# Side-chain swaps in a minibinder against an Achromobacter marplatensis protein

A surface where long, charged side chains lie among aromatic ones poses a chemical problem: a binder must cover nonpolar atoms without cutting charged groups off from water or a compensating partner. Here that surface belongs to a conserved phage C-terminal domain-containing protein from Achromobacter marplatensis, and the binder is an 86-residue helical miniprotein. All structures are models, and every verdict on binding is predicted from a computed interface, not measured.

Target sequence, possibly a single domain: MSGKPDVDPAEEPKSKPVKATNAQAREILAYLNARTGCDYRDVESNLSLIRARIDEGYSVQEVKAVIDDREAKWRGNDKMWPYMRPETLFGARKFSGYVGQVKPTAPGAGWWIKAGFGTPFEAENAGCSEKT

Starting binder: MPMLEVEEEAIRIIARAKRNPNDNRVLRRALRRLRRVLRRLRRGLRRTEPGSNEAEMIEEDIRDTREDIRYVRRRIRRNERRRAAQ

Here is the predicted structure of the unmutated complex.
């Protein structure tokens, strides 16, 4: 147990730090690209932002949920759509606010969980839908 | 001129300041530039519909920029106190 810093930890993460992997970061980056149609490159500047959020204790599914929440709010808004990018979504200050605004879908929530997926987008990519 | 480019500039400025925490010349330059960023963000907010998603983003950017300014000012003061004690 080396490196015990005497700094004020962020109140949001309550558990022990979880070490992020590049595989987790790449999965999230691929998800962002799939949702936006962008081609954000697999480079350290992008991966490090994502790893930092996972290191703070956010799950891959929580990060994907933030992507979905922002996509739902910003798609079709020409002024906001360019903000669908790693620097904005996964920056330390903005990400915690976005996570706090993620809410369960009120009507029909959980059909994708019943189908075995963490997000409705993943379920739809596998050929599932709410009515099927 | 887009607000996104203003935010990107602020991110680069504070990153450089944090890489040079003991260099008051760098820190004072960062402070001047961040204050210009803050003025531009405030101008952009005035031209934005209140309560819109764009306004909320600019308000967050203003808050972040103000926090960065506070960090740089505190760092400058800490460095000046350290040098005066030598």
């Amino acid at each position: 147990m080396s490196g015990k810093p005497d700094v004020d930890p962020a109140e949001e993460p309550k558990s022990k730090p979880v070490k992020a992997t590049n595989a987790q970061a790449r999965e999230i980056l691929a998800y962002l690209n799939a949702r936006t149609g962008c081609d954000y490159r697999d480079v350290e500047s992008n991966l490090s932002l994502i790893r930092a959020r996972i290191d703070e204790g956010y799950s891959v599914q929580e990060v994907k949920a933030v992507i979905d929440d922002r996509e739902a709010k910003w798609r079709g808004n020409d002024k906001m759509w360019p903000y669908m990018r790693p620097e904005t979504l996964f920056g330390a200050r903005k990400f915690s606010g976005y996570v706090g605004q993620v809410k369960p879908t009120a009507p029909g929530a959980g059909w994708w969980i019943k189908a075995g997926f963490g997000t409705p987008f993943e379920a739809e990519n596998a050929g599932c839908s709410e009515k099927t | 001129m887009p607000m996104l480019e203003v935010e990107e500039e602020a991110i680069r400025i504070i990153a450089r300041a944090k890489r040079n925490p003991n260099d008051n010349r760098v820190l004072r330059r960062a402070l001047r530039r961040l204050r210009r960023v803050l003025r531009r963000l405030r101008r952009g907010l005035r031209r934005t519909e209140p309560g819109s998603n764009e306004a909320e983003m600019i308000e967050e950017d203003i808050r972040d920029t103000r926090e960065d300014i506070r960090y740089v000012r505190r760092r400058i003061r800490r460095n000046e106190r350290r040098r005066a004690a030598q």

Each mutant is built from and compared with the parent, meaning the best design so far. The first parent is the starting binder, which the model cannot place reliably on the target.

## Mutant 1

With glutamine in place of Glu7, tyrosine in place of Glu8 and serine in place of Glu67, the binder scores below the parent. These swaps remove negative charge from its first and third helices. Neither design docks convincingly, so contacts cannot explain the difference.

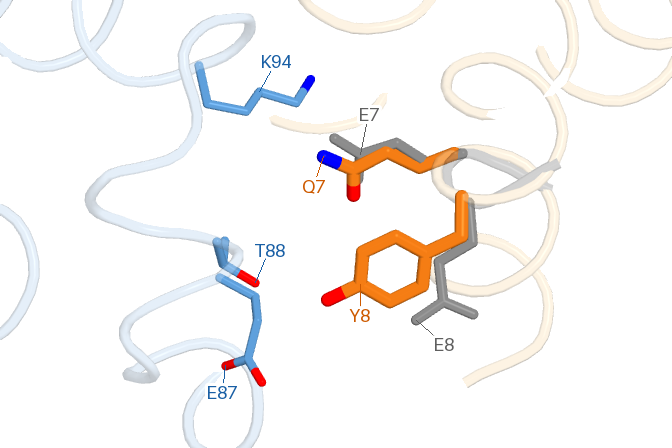
Gln7 and Tyr8 near target Glu87, Thr88 and Lys94, with the old binder overlaid on the new pose, old side chains gray, new ones orange and target residues blue. Throughout, dashed lines are the polar contacts of just the one model drawn; only those that persist from model to model count as bonds in the text.

## Mutant 2

Histidine in place of Glu7, glutamine in place of Asn53 and leucine in place of Arg63 are together predicted to be strongly beneficial. A well-defined complex appears. Binder Gln53, in the third helix, hydrogen-bonds to target Asn77 and the backbone of target Lys73, and rests against target Met80. His7 and Leu63 make no lasting contact. Glutamine's extra reach may help, but no swap is isolated. This mutant becomes the parent.

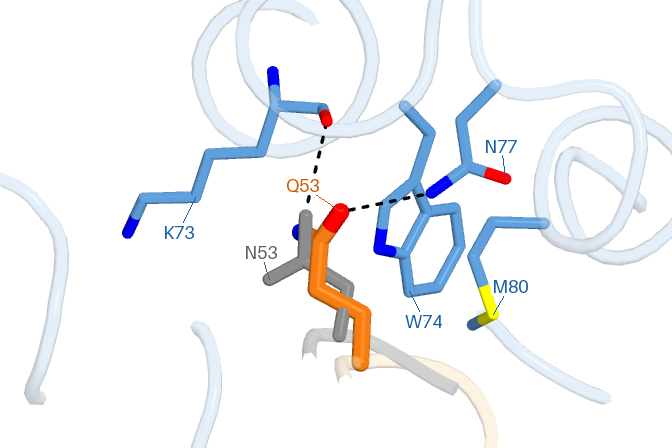
Glutamine in place of Asn53, with target Lys73, Trp74, Asn77 and Met80.

## Mutant 3

Alanine in place of Asp61 is predicted to be harmful. This third-helix position loses its salt bridge to target Lys94, and the methyl group finds no partner. Binder Gln53 also trades its hydrogen bonds to target Lys73 and Asn77 for one to Trp74, so the cost may not be purely local.

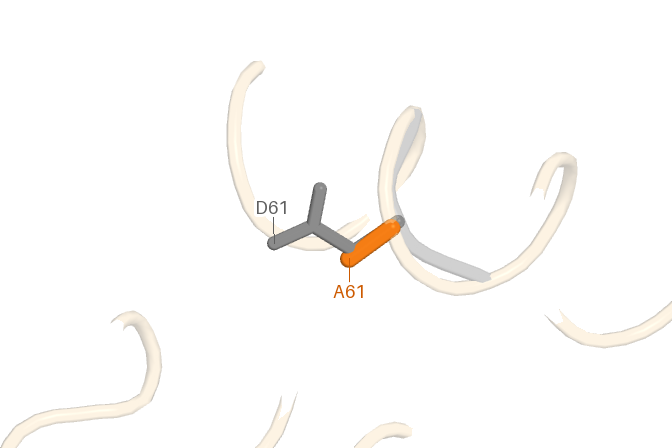
Alanine in place of Asp61, with the old binder overlaid on the new pose.

## Mutant 4

The mutant with alanine in place of Glu8, arginine in place of Met57 and glutamate in place of Asp61 scores far below the parent. No reliable complex remains. In the parent, Glu8 pairs with target Arg85, Asp61 pairs with target Lys94, and Met57 nestles among target Trp74, Met80, Tyr83 and Lys94. A positive charge plausibly suits that largely nonpolar patch poorly, though any of the swaps could contribute.

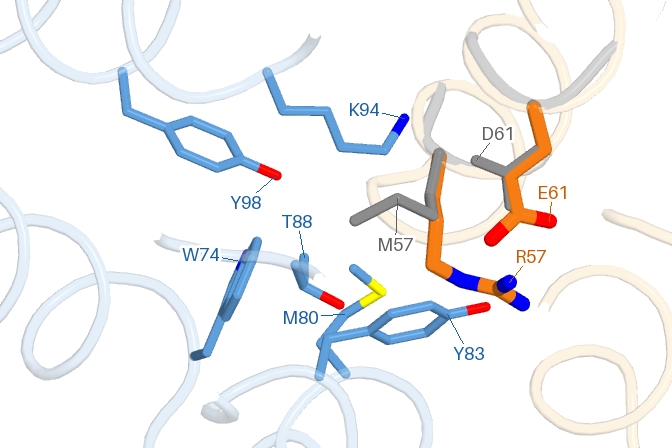
Arg57 and Glu61 overlaid on the parent's pose, near target Trp74, Met80, Tyr83 and Lys94.

## Mutant 5

Methionine in place of Glu54, phenylalanine in place of Asp64 and methionine in place of Asp68 make the binder much less likely to bind, by the model. Its placement becomes uncertain. The parent's Glu54 lies against target Lys79 and Met80, while Asp64 and Asp68 form salt bridges with target Lys94 and Arg93, respectively. Nonpolar replacements cannot offer these basic residues a countercharge.

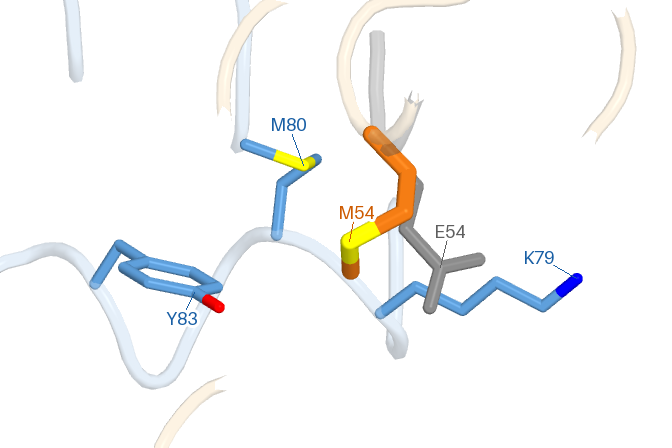
Methionine in place of Glu54, with target Lys79, Met80 and Tyr83.

## Mutant 6

Alanine in place of Val37 is predicted to be neutral. Neither side chain at this second-helix position engages the target, which probably explains the tolerance. Binder Glu8 loses some close contact with target Arg85 at no evident cost, and the parent is retained.

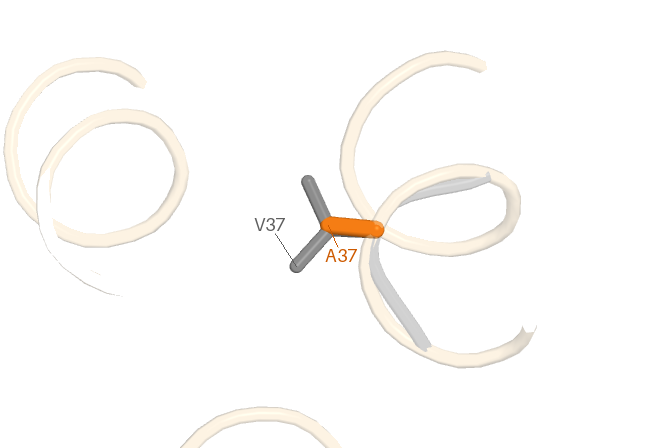
Alanine in place of Val37, with the old binder overlaid on the new pose.

## Mutant 7

On its own, methionine in place of Asp68 is predicted to be strongly deleterious. The salt bridge to target Arg93 disappears, and methionine contributes no steady contact. Nearby, binder Glu60 loses its ion pair with target Lys94, and binder Asp64 no longer lies snugly against Arg93. In this parent, the swap seems to unsettle a wider charged network.

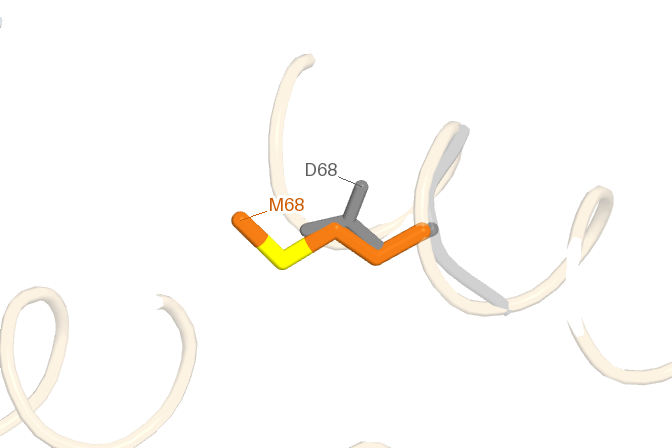
Methionine in place of Asp68, with the old binder overlaid on the new pose.

## Mutant 8

Combining valine in place of Gln53, methionine in place of Glu54 and phenylalanine in place of Asp64 gives a design that scores far below the parent. The model no longer settles on a binding mode. These side chains can reproduce neither Gln53's hydrogen bonds nor Asp64's salt bridge to target Lys94, but their separate costs are unknown.

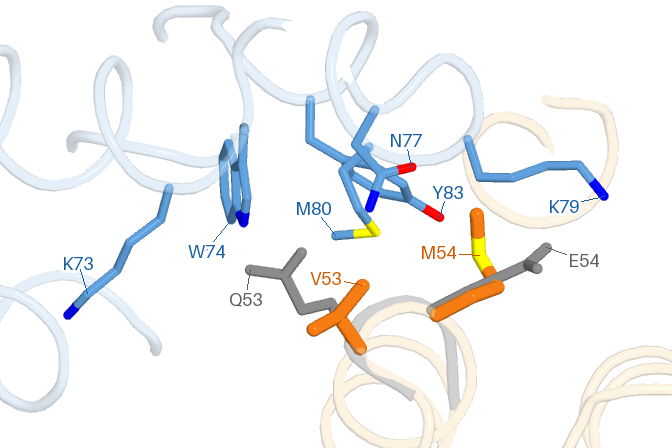
Val53 and Met54 overlaid on the parent's pose, near target Lys73, Trp74, Asn77, Lys79 and Met80.

## Mutant 9

Leucine in place of Gln53 is predicted to be very harmful. This swap alone leaves the binder without a dependable orientation. Leucine is similar in size and could in principle cover target Met80, but it lacks the amide that bonds to target Asn77 and the Lys73 backbone. The position therefore appears to need hydrogen bonding as well as bulk.

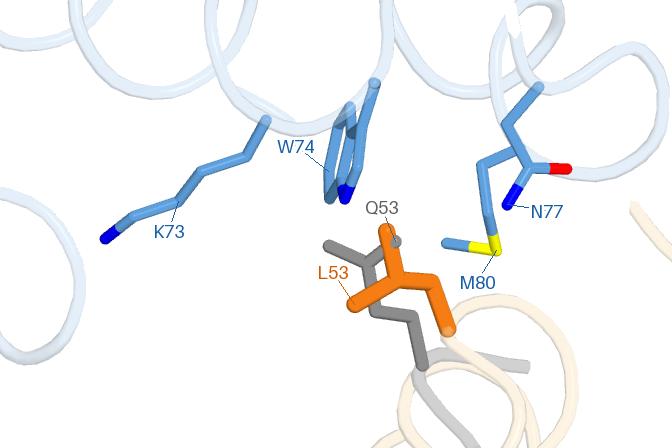
Leucine in place of Gln53, with target Lys73, Trp74, Asn77 and Met80.

## Mutant 10

With lysine in place of Glu54, glutamate in place of Asp61 and asparagine in place of Asp64, the binder is far less likely to bind, by the model. Docking becomes unreliable. Lys54 would put a positive charge beside target Lys79, while the other swaps lengthen one partner of target Lys94 and neutralize another. Poorer charge matching is a reasonable inference for the set.

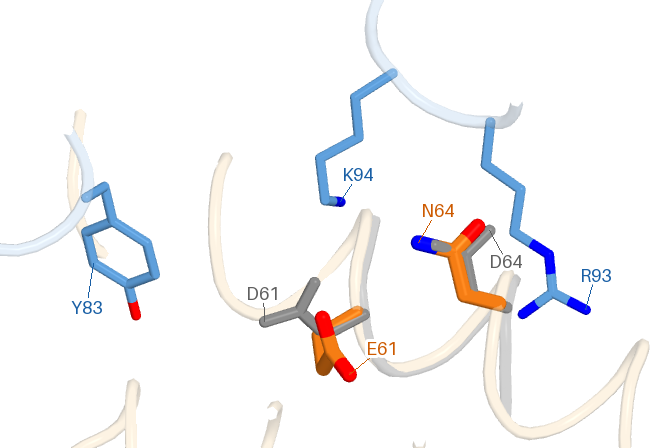
Glu61 and Asn64 overlaid on the parent's pose, near target Tyr83, Arg93 and Lys94.

## Mutant 11

Valine in place of Met57, glutamine in place of Asp61 and glutamine in place of Asp64 are jointly predicted to be highly deleterious. No trustworthy complex forms. Valine lacks methionine's flexible reach toward target Trp74 and Tyr83, and neutral amides cannot form salt bridges with target Lys94. Either loss could matter.

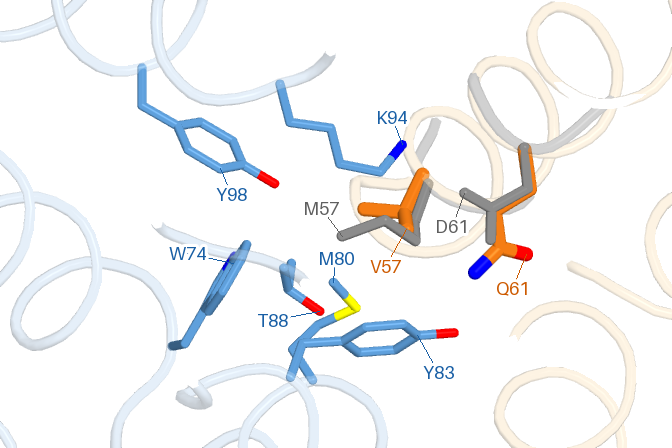
Val57 and Gln61 overlaid on the parent's pose, near target Trp74, Met80, Tyr83 and Lys94.

## Mutant 12

Valine in place of Asp61 is predicted to be harmless, scoring about level with the parent, which is retained. Valine only grazes target Lys94, and binder Met57 loses contact with that lysine. The Asp61 salt bridge thus seems dispensable, and its loss cannot fully account for the alanine result in mutant 3. The contacts do not show why valine fares better.

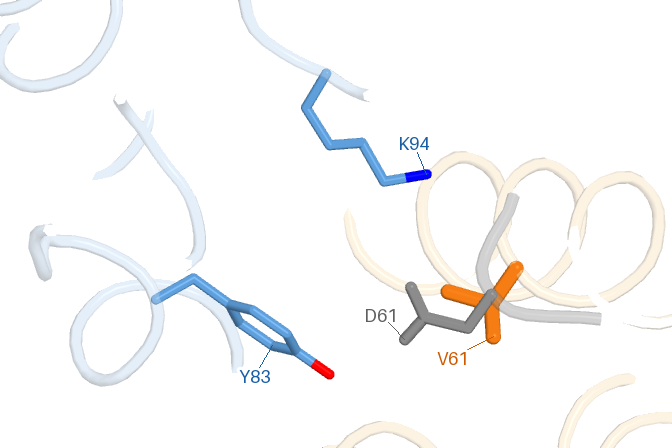
Valine in place of Asp61, with target Tyr83 and Lys94.

## Mutant 13

The binder carrying aspartate in place of Glu8, threonine in place of Asp68 and alanine in place of Arg83 scores far above the parent. The shorter Asp8 keeps the salt bridge to target Arg85 and no longer presses against the like-charged target Glu87. Binder His7 now meets target Tyr83 and Thr88, hydrogen-bonding to the latter, while binder Gln53 gives up its bonds to target Lys73 and Asn77.

Binder Thr68 and Ala83 make no steady contact, so the bridge from position 68 to target Arg93 is not essential here, despite mutant 7. A better-seated first helix may explain the gain, but no single swap can be credited. All three are carried forward.

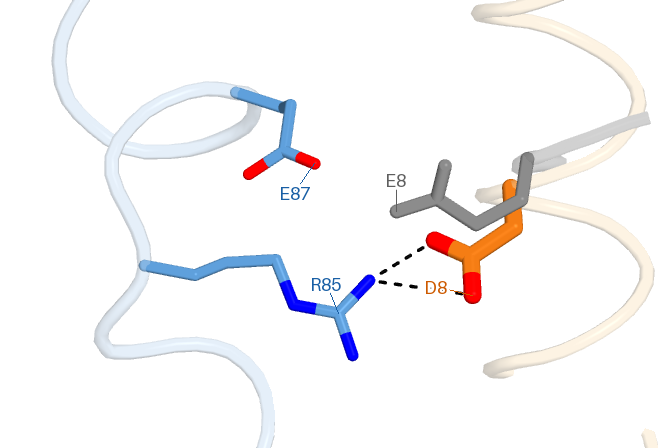
Aspartate in place of Glu8, with target Arg85 and Glu87.

## Mutant 14

Threonine in place of His7 is predicted to be strongly harmful. The histidine ring lies against target Tyr83 and Thr88 and hydrogen-bonds to Thr88, whereas threonine merely brushes target Arg85. Although polar, it is probably too short to do the ring's work. Binder Gln53 also switches its hydrogen bonding from target Trp74 back to Lys73 and Asn77.

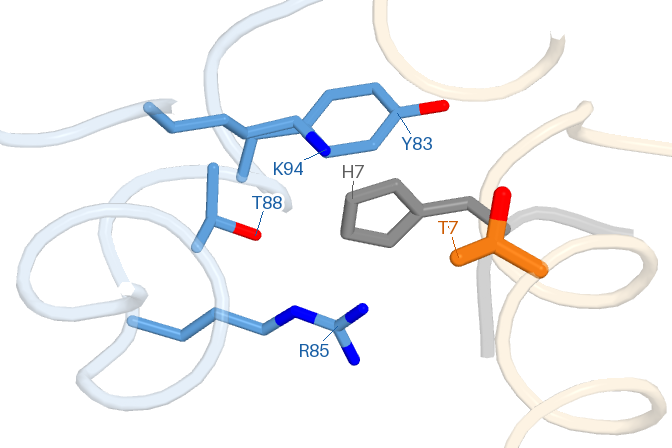
Threonine in place of His7, with target Tyr83, Arg85, Thr88 and Lys94.

## Mutant 15

Asparagine in place of Gln53, isoleucine in place of Glu60 and alanine in place of Asp61 leave the binder much less likely to bind, by the model. The binder shifts on the target. Asn53 loses glutamine's hydrogen bond to target Trp74, Ala61 loses the bridge to target Lys94, and binder His7 parts from target Thr88. Ile60 moves against target Trp74, Tyr83 and Thr88, but this new nonpolar contact apparently does not compensate.

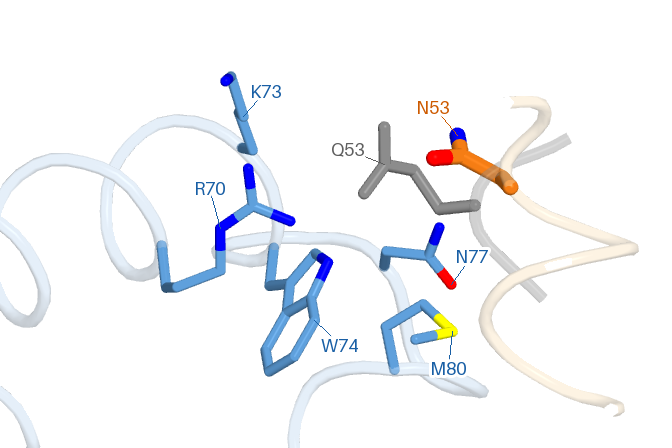
Asparagine in place of Gln53, with target Arg70, Lys73, Trp74, Asn77 and Met80.

## Mutant 16

With aspartate in place of Leu4, the design scores below the parent. This first-helix position keeps its backbone hydrogen bond and side-chain contact with target Tyr83, and now touches target Pro82 too. A carboxylate is probably a poorer neighbor than leucine for those rings, because it is costly to strip of water. Binder Met57 also loses contact with target Thr88.

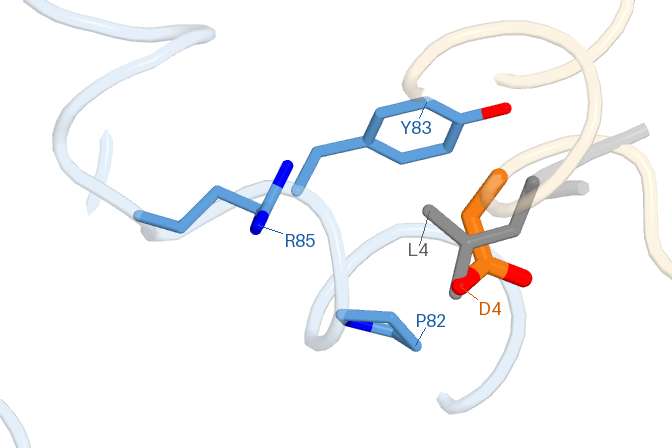
Aspartate in place of Leu4, with target Pro82, Tyr83 and Arg85.

## Mutant 17

Glutamate in place of Leu4, glutamate in place of Asp8 and proline in place of Glu60 are predicted, as a set, to be severely deleterious. The model cannot position the binder with confidence. Charge replaces the leucine beside target Tyr83, the longer acid at position 8 may crowd target Glu87 again, and proline could distort the third helix near target Lys94. These causes cannot be separated.

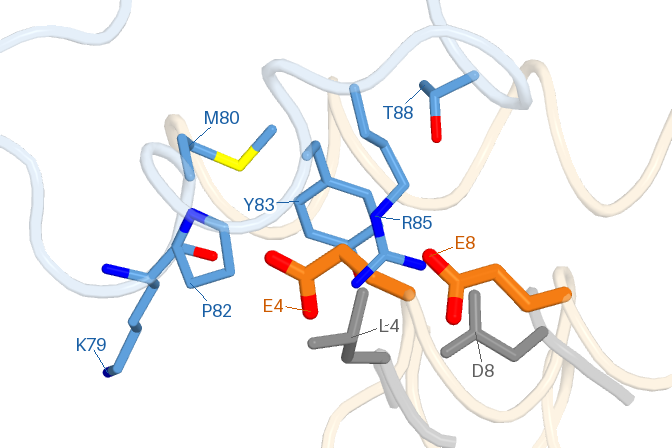
Glu4 and Glu8 overlaid on the parent's pose, near target Pro82, Tyr83, Arg85 and Thr88.

## Mutant 18

Serine in place of Glu60 is predicted to be helpful. The parent's glutamate leans against target Lys94 without a steady salt bridge, whereas serine hydrogen-bonds to it. With binder Asp61 and Asp64 already supplying negative charge, a compact hydroxyl may fit better than another acid. The swap is kept.

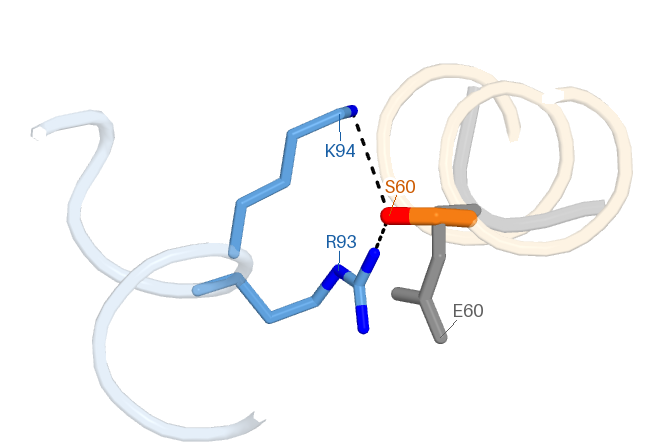
Serine in place of Glu60, with target Arg93 and Lys94.

## What the predictions favor

Mutant 18 is the best design overall, scoring far above the start with a confidently modeled interface. It carries His7, Asp8, Gln53, Ser60, Leu63, Thr68 and Ala83.

Final binder: MPMLEVHDEAIRIIARAKRNPNDNRVLRRALRRLRRVLRRLRRGLRRTEPGSQEAEMIESDILDTRETIRYVRRRIRRNERRAAAQ

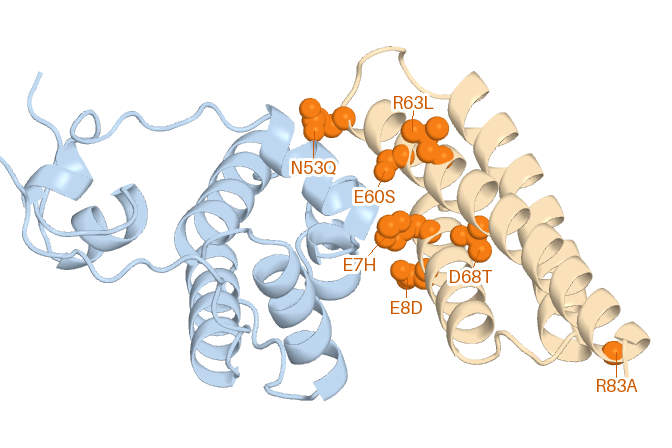
The final complex, with the target pale blue, the binder pale orange and side chains that differ from the start as orange spheres.

The predictions favor a nonpolar center with polar, largely acidic edges, presented by the binder's first and third helices. On the first, Leu4 covers target Pro82 and Tyr83, His7 offers a hydrogen-bonding ring to target Tyr83 and Thr88, and the short acid Asp8 pairs with target Arg85. Ile11 lies against target Glu87.

On the third, Gln53 provides a long amide for target Trp74, and Met57 spans the patch of target Trp74, Met80, Tyr83 and Thr88, though Met57 is never varied alone. Binder Glu54 pairs with target Lys79; Ser60, Asp61 and Asp64 surround target Lys94; and Leu63 and Asp64 meet target Arg93.

Not every salt bridge appears necessary, since binder position 61 accepts valine and the best design has threonine at 68. Single swaps argue against aspartate at binder position 4, threonine at 7, leucine at 53, alanine at 61 and methionine at 68. Combined swaps also suggest avoiding positive charge at 54 or 57, and the removal of several acids that face the target's lysines and arginines.